Nanobody substitutions against 4a-hydroxytetrahydrobiopterin dehydratase

Target, 4a-hydroxytetrahydrobiopterin dehydratase from Protostomia: MSLFINRDYLRLLKLFHPLKSSRLNKHSSALTTNLTKKKMRAKLEGDQRNDTLKQLDTSGWKLVDDRDALSKTFLFKDFNQAFGFMTRVALLAEKLDHHPEWFNVYNKVQVTLSTHDLNGLSTYDSQMAQFMDQCASGTKENNK

Starting nanobody, numbered sequentially along the chain: EVQLVESGGGLVQAGGSLRLSCVASGIDVELLDAAWYRQPPGNERDWVATIIDDFILYADSVKGRFTVSRDNAKNTLYLQMNSLEPEDTATYYCWDIIEGIWGQGTLVTVSS

All structures and outcomes here are predictions from a structural model, plausible but untested by experiment.

1. D33Q with E99Y was expected to hurt badly, and the starting sequence remained the template. Binder D33 in CDR1 had formed a salt bridge with target K95, while E99 in CDR3 had no stable partner. The variant could not be placed reliably. Losing the charge opposite K95 is a plausible cause, though the tyrosine may also have contributed.

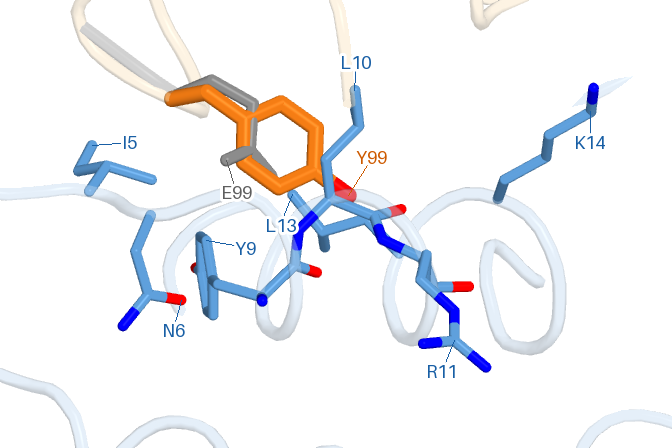
E99Y laid onto the earlier pose near target Y9, L10 and L13, with the old side chain gray, the new one orange and target residues blue. The close-ups each come from a single predicted structure, whose polar contacts are dashed; the description keeps to bonds found in a majority of the models.

2. L31G, F55R and I98L together were also expected to hurt badly. Binder L31 had rested against target K20, F55 in CDR2 against R88 and L91, and I98 against K95. No dependable binding mode emerged. Glycine removes a side chain, and an arginine beside R88 could be repelled, but neither effect was tested alone.

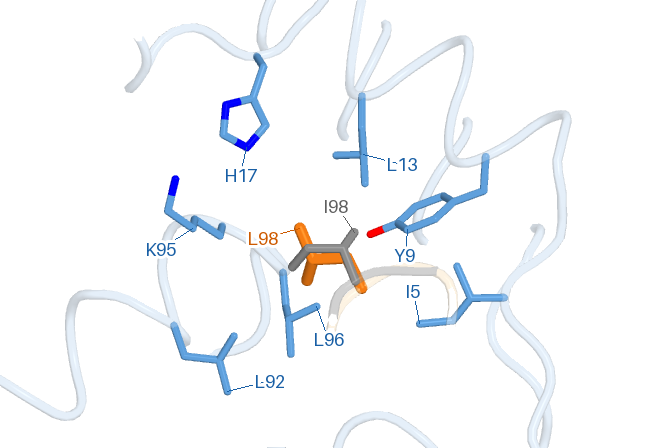
I98L laid onto the earlier pose, with target L92, K95 and L96.

3. F55M plus I97L was expected to help, and this design became the template. In a shifted pose, binder M55 kept target R88 and L91 and also reached F131. L97 retained the backbone hydrogen bond to target Q127 and added contact with L92, while binder I52 picked up L91. Flexible methionine and differently branched leucine may both fit this largely hydrophobic helical surface better.

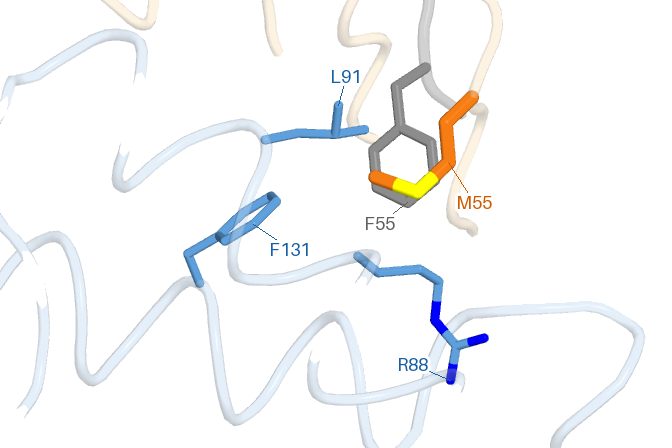
F55M with target R88, L91 and F131.

4. D96N and I101M, both in CDR3, were expected to hurt considerably. Neither position held a steady contact with the target before or after, so the contacts do not explain the result. The pose moved, perhaps because the loop changed shape.

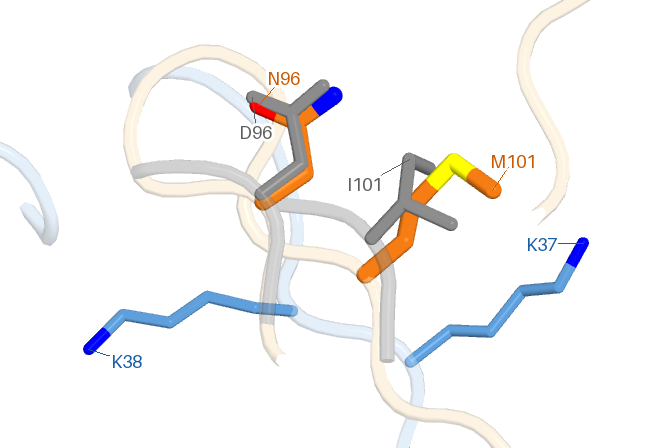
I101M and D96N near target K37 and K38, with the old binder laid onto the new pose.

5. For M55F, L97I and I98N, the expectation was that they would hurt severely. The template's contacts from these positions, with target R88, L91, F131, L92, Q127 and K95, gave way to an uncertain pose. Two substitutions were reversions, making this the starting sequence plus I98N. That suggests a small polar residue is a poor replacement for isoleucine against the hydrocarbon stem of target K95.

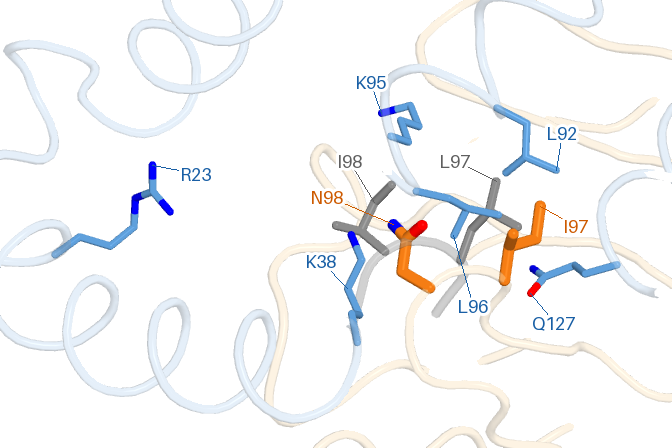
I98N and L97I with target L92, K95, L96 and Q127.

6. E99I with G100L was expected to help and was carried forward. Both CDR3 positions had only grazed target M40. Now I99 lay against target T36 and M40, and L100 against T123, Y124 and Q127. As the pose adjusted, the backbone of binder I98 gained a hydrogen bond to target Y124, and binder W95 traded packing on Q127 for a hydrogen bond. The pair probably worked by covering surface that glutamate and glycine had left unused.

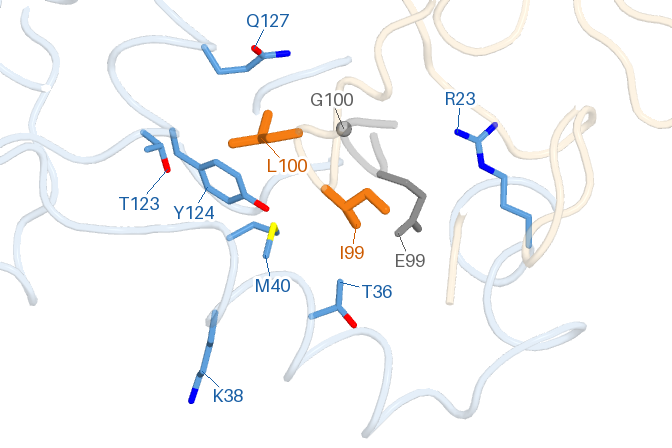
G100L and E99I with target T36, M40, T123, Y124 and Q127.

7. The combination of I27M, D33N and L97F was expected to hurt substantially. Binder position 27 lost its faint contact with target R23 and H27. N33 still leaned on target K95, but without the salt bridge. F97 reached target L92 and F131 but gave up the backbone bond to Q127. The shifted binder also lost hydrogen bonds from Y37 to target Q130 and W95 to Q127, along with I98's contact with K95. The added aromatic packing apparently could not offset these losses.

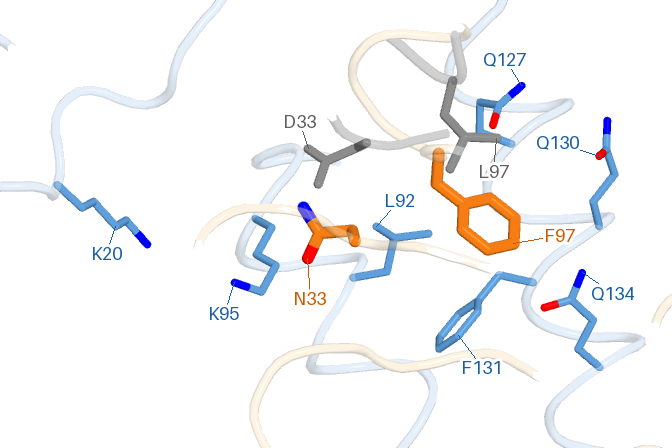
L97F and D33N with target L92, K95, Q127 and F131.

8. L32A, D53T and W95N were expected to hurt. Binder D53 had supplied another salt bridge to target K95, which T53 only brushed. N95 lost the tryptophan's hydrogen bond to target Q127, and A32 lost a marginal contact with R23. The pose shifted, and either lost polar interaction could account for the decline.

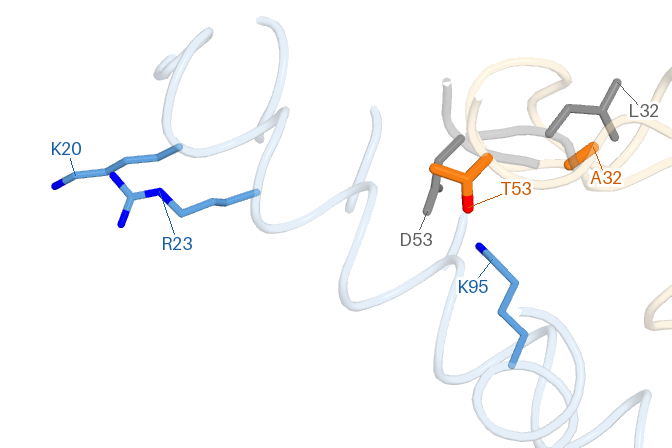
D53T and L32A with target K20, R23 and K95.

9. Pairing E30D with M55F was expected to hurt as well. The binder adopted a different pose, in which position 30, previously without a stable partner, made a backbone hydrogen bond to target K38. F55 kept target L91 and F131 but exchanged R88 for L92 and K95. These new contacts came with a rearranged interface and did not amount to a better design.

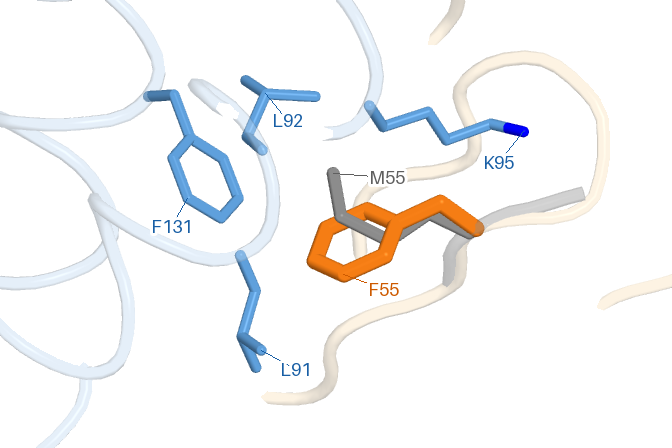
M55F with target L91, L92, K95 and F131, the old binder laid onto the new pose.

10. T50G and I99R were expected to hurt greatly. Binder T50 in CDR2 had both touched target F131 and hydrogen-bonded to Q134, and glycine has no side chain for either job. Arginine put a charge where I99 had met target T36 and M40. The model found no convincing pose, and either substitution could be responsible.

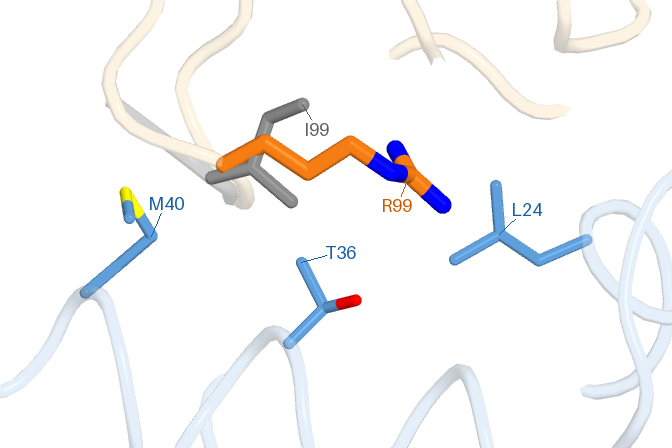
I99R laid onto the earlier pose, with target L24, T36 and M40.

11. With L31H and L97V, the substitutions were expected to hurt markedly. Binder L31 had packed and made a backbone bond against target R23, whereas H31 only skimmed A30. V97 lost the backbone bond to target Q127 and scarcely reached L92, and binder I52 also lost L92 as the pose moved. Valine may be too short to seat CDR3 here.

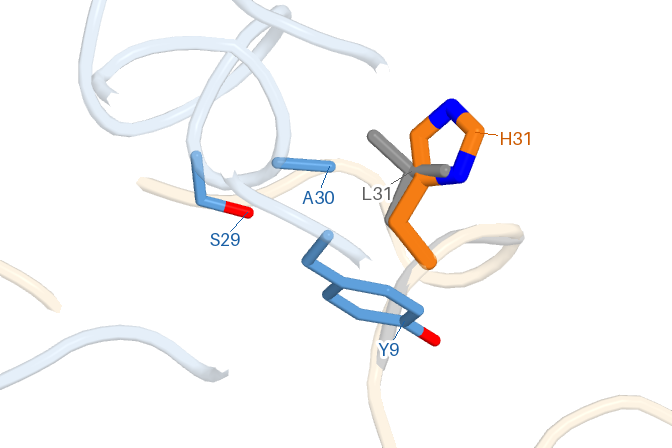
L31H with target Y9, S29 and A30, the old binder laid onto the new pose.

12. L31V, D33E and I52V were expected to help, giving a new template. E33 preserved the packing and salt bridge with target K95. V52 kept target K95 and F131 and contacted L91 in place of L92. In the shifted pose, binder L97 packed against target L92 and Q127, although W95 lost its hydrogen bond to Q127. V31 left target R23 altogether, suggesting that contact was dispensable. A longer acid and a smaller hydrophobe may have let the binder settle better, but no single substitution can be credited.

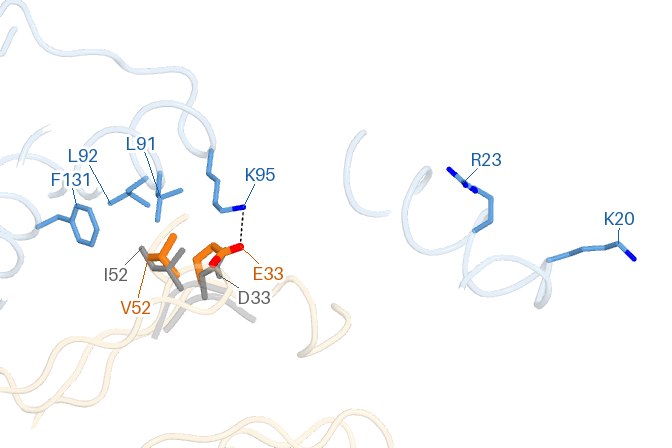
I52V and D33E with target L91, L92, K95 and F131.

13. L97I with I99K was expected to hurt badly. Binder I97 kept target L92 and the backbone bond to Q127 but stopped packing on Q127. K99 touched target T36 instead of M40, and framework W47 lost its hydrogen bond to target Q134. Lysine seems ill-suited to covering methionine, particularly with target K37 and K38 nearby.

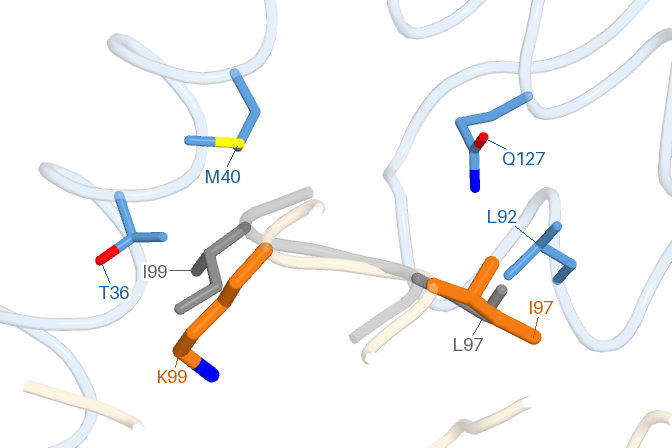
L97I and I99K with target T36, M40, L92 and Q127.

14. L57F, I99L and L100R were expected to hurt heavily. Binder L57 had sat on target Q134 and C135, I99 on M40, and L100 on T123, Y124 and Q127. No trustworthy pose remained. Extra bulk at 57 or charge at 100 may have disrupted these contacts, so the result says little about the milder I99L.

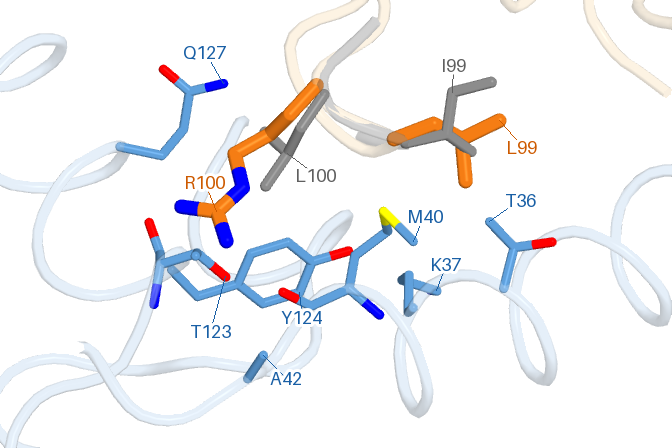
L100R and I99L laid onto the earlier pose, with target M40, T123, Y124 and Q127.

15. M55F and I99E, both returns to starting residues, were expected to hurt a great deal. Binder F55 held target R88 and L91 but lost F131, and E99 moved from target M40 to K37. Binder W95 gained packing on target Q127, but L97 lost it and L100 lost T123. This fits the idea that methionine at 55 and a hydrophobe at 99 support the surrounding interface.

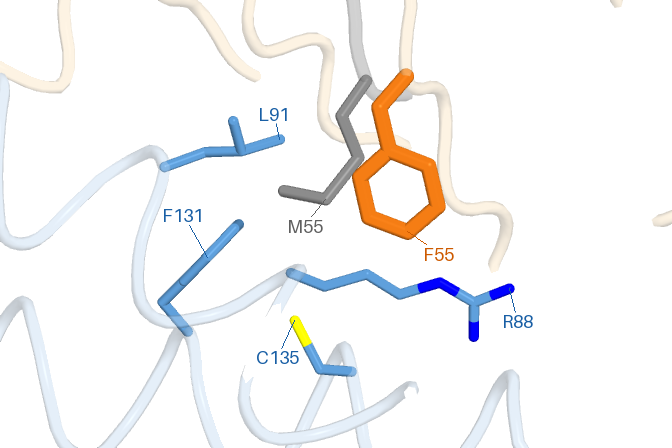
M55F with target R88, L91, F131 and C135.

Design 12 was the best overall, carrying L31V, D33E, I52V, F55M, I97L, E99I and G100L. It had a confidently modelled interface and was expected to be a large improvement over the start.

Its sequence: EVQLVESGGGLVQAGGSLRLSCVASGIDVEVLEAAWYRQPPGNERDWVATIVDDMILYADSVKGRFTVSRDNAKNTLYLQMNSLEPEDTATYYCWDLIILIWGQGTLVTVSS

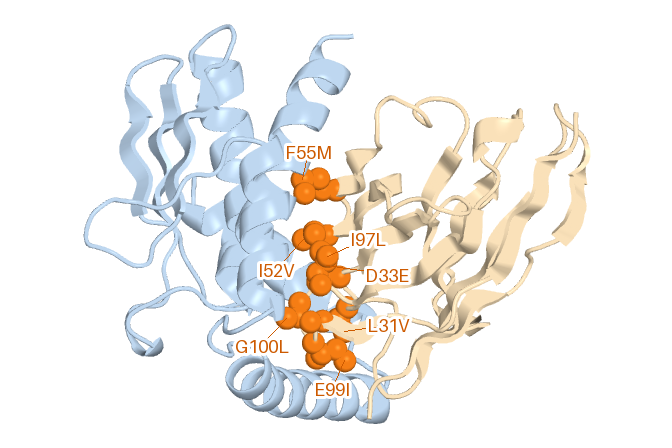
The final complex, with the target pale blue, the binder pale orange and side chains that differ from the start as orange spheres.

The predictions favor acids at binder positions 33 and 53, paired with target K95, and non-aromatic hydrophobes on the surrounding helices. V52, M55 and L97 covered target L91, L92 and F131 between them, while I98 met K95 and L96. In CDR3 they also favor I99 on target M40 and L100 on T123 and Y124, with backbone bonds from 97 to target Q127 and from 98 to Y124. Target Q134 took hydrogen bonds from binder Y37, W47 and T50, with L57 packed alongside, and binder K63 paired with target E141.

Designs fared worse when they neutralized 33 or 53, removed the side chain at 50, made 98 polar, introduced charge at 99 or 100, restored phenylalanine at 55, or replaced leucine at 97. Because substitutions came in groups, these are patterns to avoid rather than established individual effects.